The target is a DUF1799 domain-containing protein from Halomonas, and the sequence used here may be just one domain of it. The site consists of two strands joined by a glycine-rich turn, the loop leading into them, and the nearby C-terminal tail.

Target sequence: MWPEHWQALNVFLACRTQWRVIAGMGGVQYQGLDYTALESIMRMKGVDDTSAVLEQVQHMETGALEGLNAR

The starting binder is an antibody Fv: VH: QVQLQESGPGLVKPSETLSVTCTVSGGSVSSENSYWGWIRQPPGKGLEWIGSIYEDGSLLYNPSLKSRVTISVDTSKNQFSLKLSSVTAADTAVYYCARFSARRILTGGGPRYSLEAHWGQGTLVTVSS VL: DIQMTQSPSTLSASVGDSVTITCRASQSSNGYEAWYQQKPGKAPKLLIYKGSILASGVPSRFSGSGSGTEFTLTISSLQPDDFATYYCQQNYGDHYTFGQGTKLEIK

All structures and outcomes here come from prediction, with nothing measured in a lab. Numbering runs sequentially along each chain and follows no antibody scheme. Binder residues are marked VH or VL, and unmarked residues are the target's. Each round is compared with the working design, the best one so far.

Round 1 tries VH Gly109Tyr in CDR-H3, where the glycine has no steady contact with the target. If this swap is introduced, binding is predicted to stay about the same. The tyrosine only grazes Arg16, so its ring probably buries too little surface to matter.

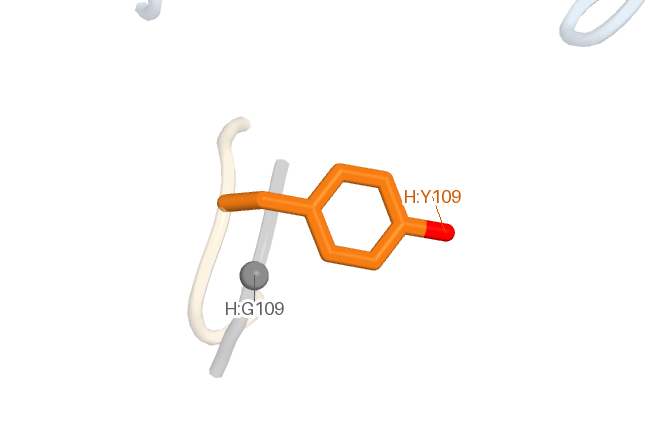
VH Gly109Tyr, with no target residue near enough to draw; close-ups show the old side chain in gray, the new in orange and target residues in blue. The close-ups each come from a single predicted structure, whose polar contacts are dashed; some don't hold up in repeat predictions, and the text doesn't count them.

Round 2 makes VH Tyr113Phe. This CDR-H3 tyrosine rests against Val21, Val28 and Tyr30, and its backbone hydrogen-bonds to Tyr30. The variant's modelled grip is no tighter or looser than before. Phenylalanine keeps all these contacts, suggesting that the hydroxyl is dispensable.

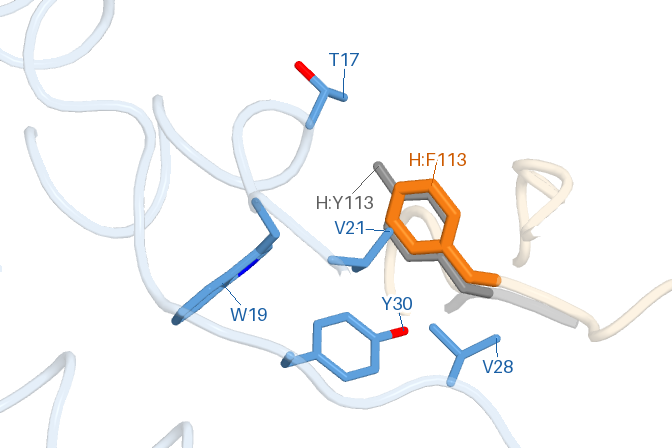
VH Tyr113Phe with target Thr17, Trp19, Val21, Val28 and Tyr30.

Round 3 tests VL Lys50Tyr in CDR-L2. The lysine pairs backbone to backbone with Gly26, hydrogen-bonds to the backbones of Leu68 and Ala70, and lies against Asn69. With this swap, the predicted association deteriorates. The variant cannot be placed reliably on the target, but a rigid ring is plausibly a poor substitute for a flexible chain whose amine can reach backbone carbonyls.

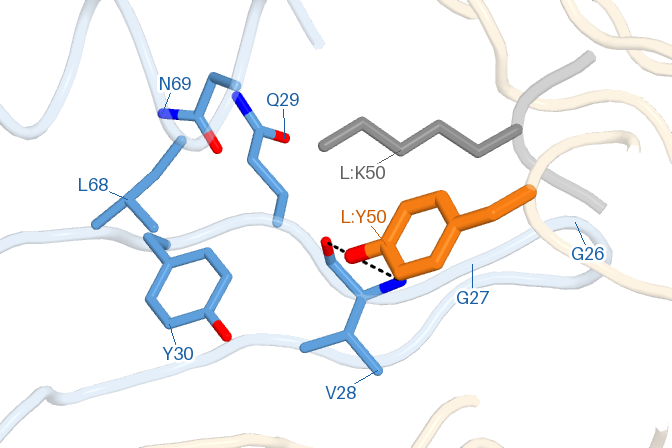
VL Lys50Tyr with target Gly26 to Tyr30, Leu68 and Asn69.

Round 4 brings VH Leu106Thr, at a CDR-H3 leucine that just brushes Thr17. Following the swap, the binder is expected to bind about as strongly as before. Threonine makes no lasting contact, so the leucine's light touch was probably worth little.

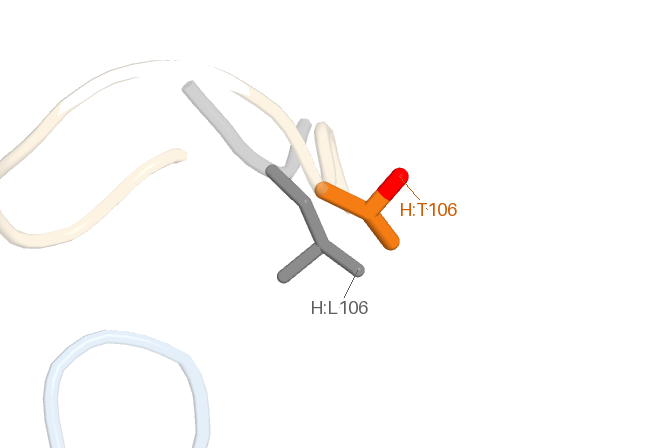
VH Leu106Thr, with the old binder laid onto the new pose and no target residue close enough to draw.

Round 5 is VL Gly31Ser, in CDR-L1, where the glycine skims Arg71. Engineered into the working design, it preserves predicted binding. Serine skims Arg71 too, and its hydroxyl apparently finds no useful partner on the target.

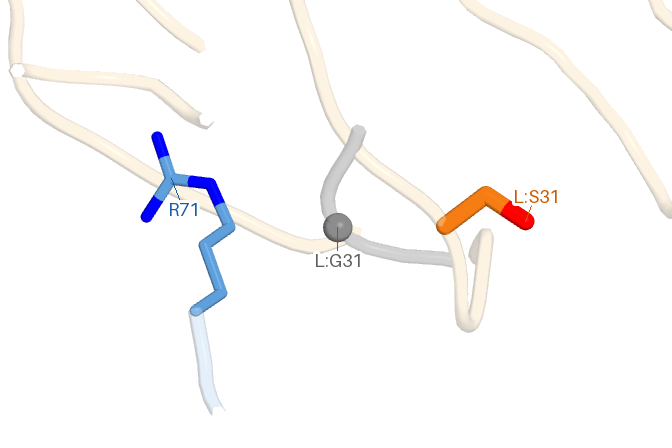
VL Gly31Ser beside target Arg71.

Round 6 returns to the leucine brushing Thr17, with VH Leu106Phe. If phenylalanine goes in, computed binding stays about level. The ring is just as marginal a contact, and VL Lys50 loses its bond to Ala70 at no evident cost. Since small polar and large aromatic residues both pass, this position likely lies at the edge of the interface.

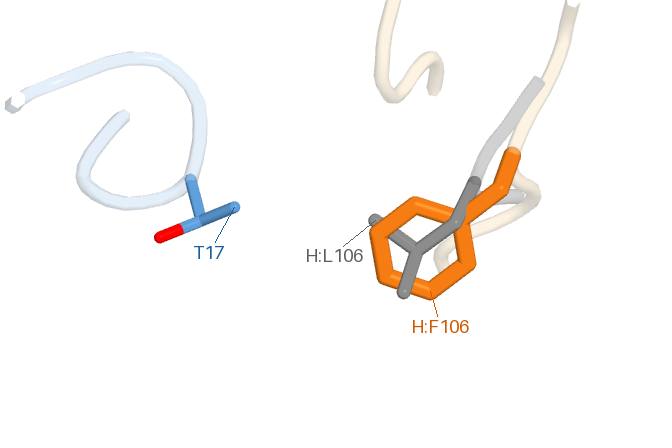
VH Leu106Phe beside target Thr17.

Round 7 tries VH Arg112Phe, at a CDR-H3 arginine in faint contact with Tyr30. The variant's predicted grip is tighter, and it becomes the working design. Phenylalanine settles against Arg16, Trp19, Tyr30 and Leu68 and gains a backbone hydrogen bond to Tyr30, while VH Pro111 leaves Arg16. A ring probably suits this largely aromatic and aliphatic patch better than a positive charge does, especially with Arg16 nearby.

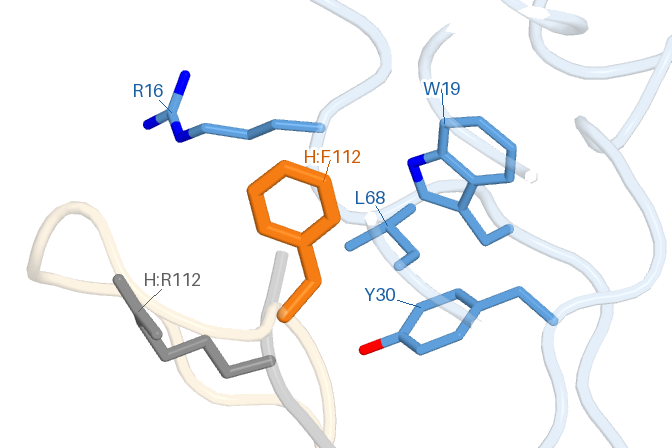
VH Arg112Phe with target Arg16, Trp19, Tyr30 and Leu68.

Round 8 makes VL Tyr49Leu, at a framework tyrosine lightly touching Gly26 and Gly27. With leucine there, the modelled association worsens. Leucine packs against Gly27 and VH Leu115 picks up Ala23, but VL Tyr32 loses Gly26 and VH Phe112 loses Trp19. The tyrosine may help position neighbouring loops, a role its slight direct contact would not reveal.

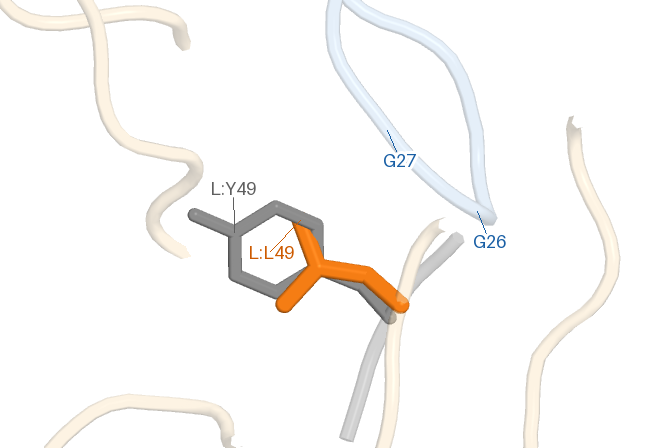
VL Tyr49Leu with target Gly26 and Gly27.

Round 9 tests VH Ala102Gly, at a CDR-H3 alanine that sits against Val28. Following this swap, the binder is predicted to bind far more weakly. No dependable binding geometry emerges. Removing the methyl group may both open a cavity beside Val28 and make the loop floppier.

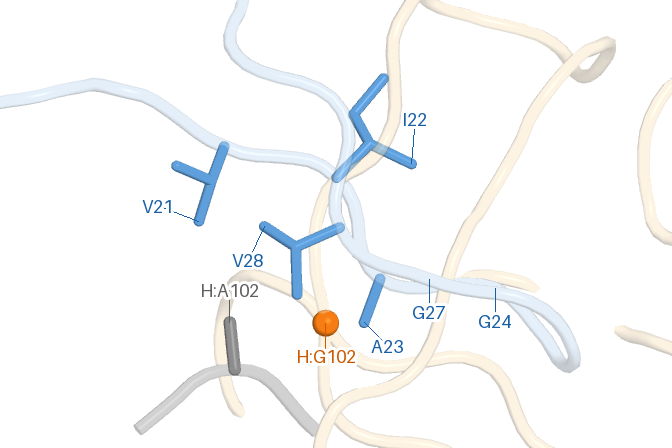
VH Ala102Gly laid onto the earlier design's pose, with target Val21 to Gly24, Gly27 and Val28.

Round 10 brings VL Lys50Val, replacing the lysine that bonds to the backbones of Gly26, Leu68 and Ala70. Built into the working design, it loosens predicted binding. The Gly26 bond, which uses only main-chain atoms, survives, but the bonds to the tail disappear. Together with the tyrosine result, this suggests that the site needs lysine's long, charged donor.

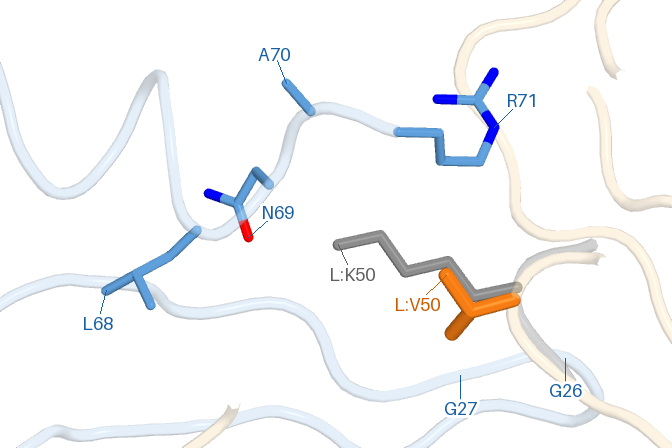
VL Lys50Val with target Gly26, Gly27 and Leu68 to Arg71.

Round 11 combines VH Ala102Ser/Phe112Leu. The alanine contacts Val28, while the phenylalanine contacts Arg16, Trp19, Tyr30 and Leu68. If both swaps are introduced, binding is expected to weaken. Serine still meets Val28, but leucine retains only Arg16 and Tyr30 and loses the backbone bond to Tyr30. Poorer coverage of the patch or a hydroxyl in a nonpolar spot could be responsible, and this round cannot separate them.

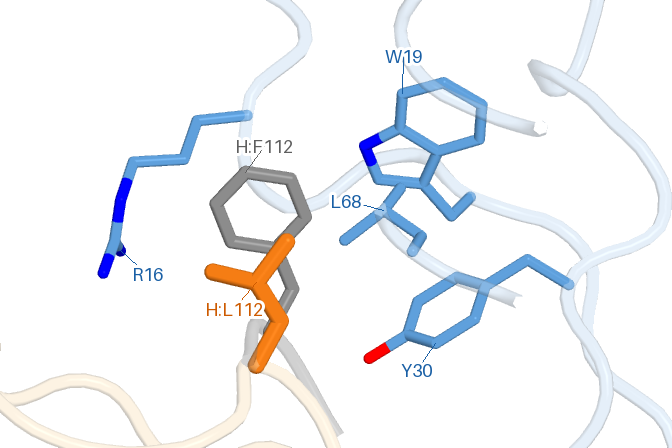
VH Phe112Leu with target Arg16, Trp19, Tyr30 and Leu68.

Round 12 pairs VH Pro111Trp/Leu115Arg in CDR-H3. The proline grazes Tyr30, and the leucine lies over Gly26, Gly27 and Val28. This variant's computed grip is far looser, and its placement on the target is uncertain. Arginine may force a charge into a snug nonpolar contact, or trading proline for bulky tryptophan may distort the loop; neither is tested alone.

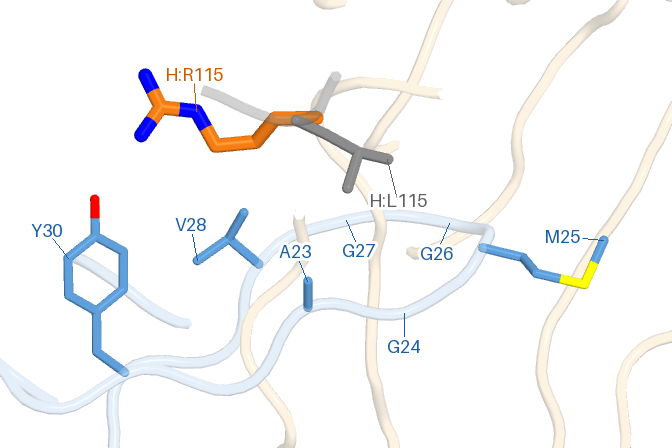
VH Leu115Arg laid onto the earlier design's pose, with target Ala23 to Val28 and Tyr30.

Round 13 is VH Thr107Asp, at a CDR-H3 threonine with no stable target contact. With this swap, the predicted association improves, and it joins VH Arg112Phe in the working design. Aspartate makes no steady contact either, but the loop's contacts shift. VH Gly109 and VH Pro111 gain backbone hydrogen bonds to Arg16 and Tyr30 respectively, and the proline packs against Trp19. Meanwhile VH Phe112 gives up Arg16 and Trp19, and VH Arg104 loses a bond to the Thr17 backbone. The benefit seems indirect, perhaps through loop shape or a charge better matched to Arg16.

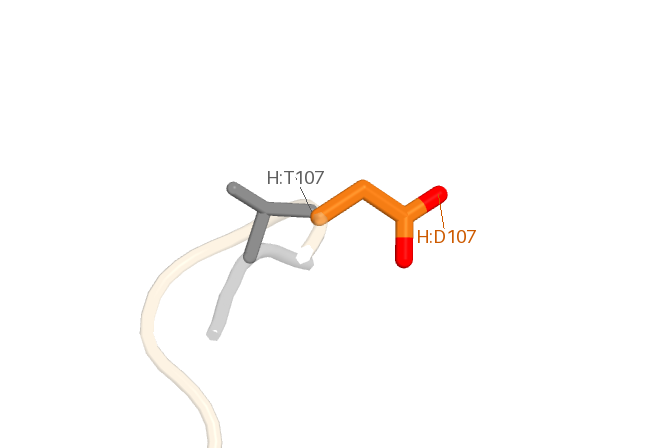
VH Thr107Asp, with no target residue within drawing range.

Round 14 joins VH Tyr54Val/VL Asn91Asp. The CDR-H2 tyrosine leans on Ile22, while the CDR-L3 asparagine has no consistent target contact. Following these swaps, the binder is predicted to bind more strongly, and both are carried forward. Neither new residue holds a contact with the target. Instead VH Glu55 takes over at Ile22, VH Trp49 packs against Met25, and the VL Ser29 backbone bonds to Arg71, while VL Lys50 lets go of Ala70. The Fv may seat itself slightly differently, but neither swap can be credited alone.

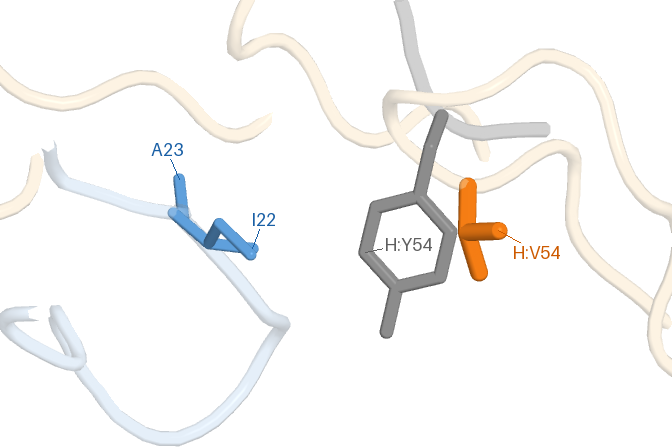
VH Tyr54Val near target Ile22 and Ala23.

Round 15 tries VH Phe112Met/VL Gly31Ala. The phenylalanine now rests on Leu68, and the glycine's backbone bonds to Arg71. Engineered into the working design, the pair loosens modelled binding. Methionine merely brushes Tyr30, and alanine merely brushes Arg71. VL Asp91 gains bonds to the Met25 and Gly26 backbones and VH Leu115 picks up Gly26, but VH Trp49, VH Glu55 and VH Arg104 lose Met25, Ile22 and Thr17 respectively. Losing the ring again is a plausible cause, though the alanine could contribute.

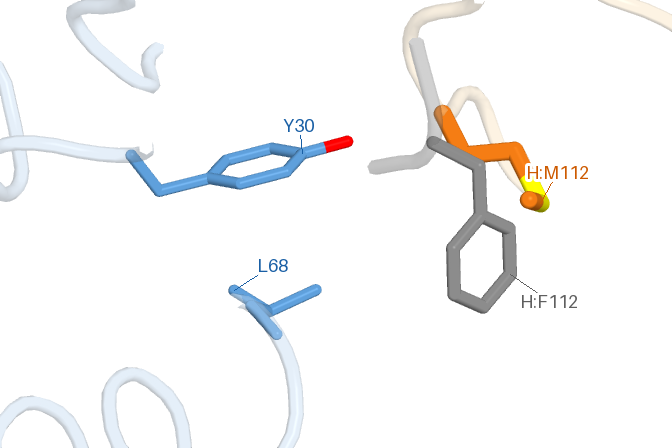
VH Phe112Met with target Tyr30 and Leu68.

Round 16 makes VH Ser101Val, at a CDR-H3 serine in slight contact with Ala23. If valine is introduced, predicted binding stays about the same, so the working design is unchanged. Valine gains no real packing, which suggests the side chain matters little to the target, and VL Ser29 loses its Arg71 bond without apparent cost.

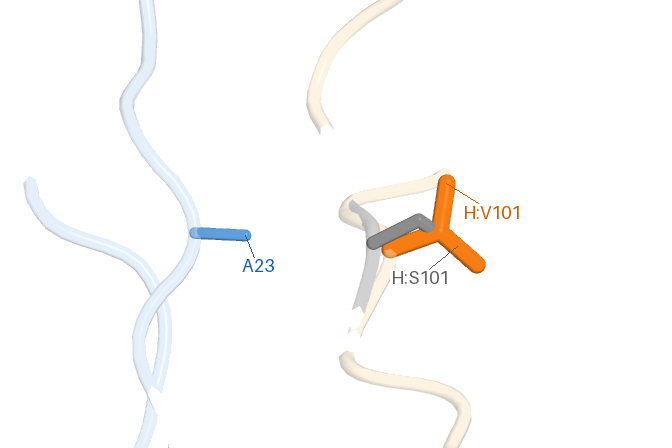
VH Ser101Val beside target Ala23.

The best design comes from round 14 and carries VH Tyr54Val/Thr107Asp/Arg112Phe with VL Asn91Asp. It is predicted to bind far better than the starting Fv, with a confidently modelled interface.

Final sequence: VH: QVQLQESGPGLVKPSETLSVTCTVSGGSVSSENSYWGWIRQPPGKGLEWIGSIVEDGSLLYNPSLKSRVTISVDTSKNQFSLKLSSVTAADTAVYYCARFSARRILDGGGPFYSLEAHWGQGTLVTVSS VL: DIQMTQSPSTLSASVGDSVTITCRASQSSNGYEAWYQQKPGKAPKLLIYKGSILASGVPSRFSGSGSGTEFTLTISSLQPDDFATYYCQQDYGDHYTFGQGTKLEIK

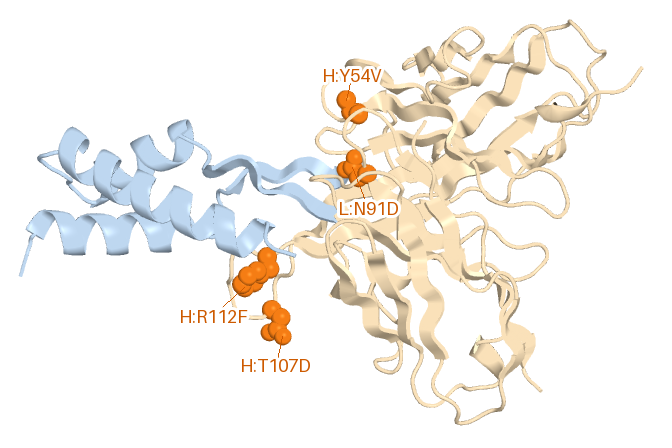
The whole final complex, with the target in pale blue, the binder in pale orange and the changed side chains as orange spheres.

The predictions favor a binder that encloses the target's turn. Met25 sits among VH Tyr35, Ile39, Trp49 and Phe100 and VL Gln89, Tyr96 and Phe98, a mostly aromatic pocket that these rounds leave unedited. Along the strands, the favored side chains are nonpolar: alanine at VH 102 and leucine at VH 115 against Val28, either tyrosine or phenylalanine at VH 113, and phenylalanine at VH 112 near Leu68. The tail suits polar partners, with lysine at VL 50 reaching its backbone, and VL Glu33 and the CDR-L1 backbone holding Arg71.

Residues with little direct contact count too. The predictions favor keeping tyrosine at VL 49, placing aspartate at VH 107, and taking valine at VH 54 together with aspartate at VL 91. The swaps tried at VH 101, 106 and 109 make little difference. The changes to avoid are glycine at VH 102, leucine at VL 49, and tyrosine or valine at VL 50. Replacing the VH 112 ring, or putting tryptophan at VH 111 or arginine at VH 115, also looks unfavorable, though that evidence comes only from paired swaps.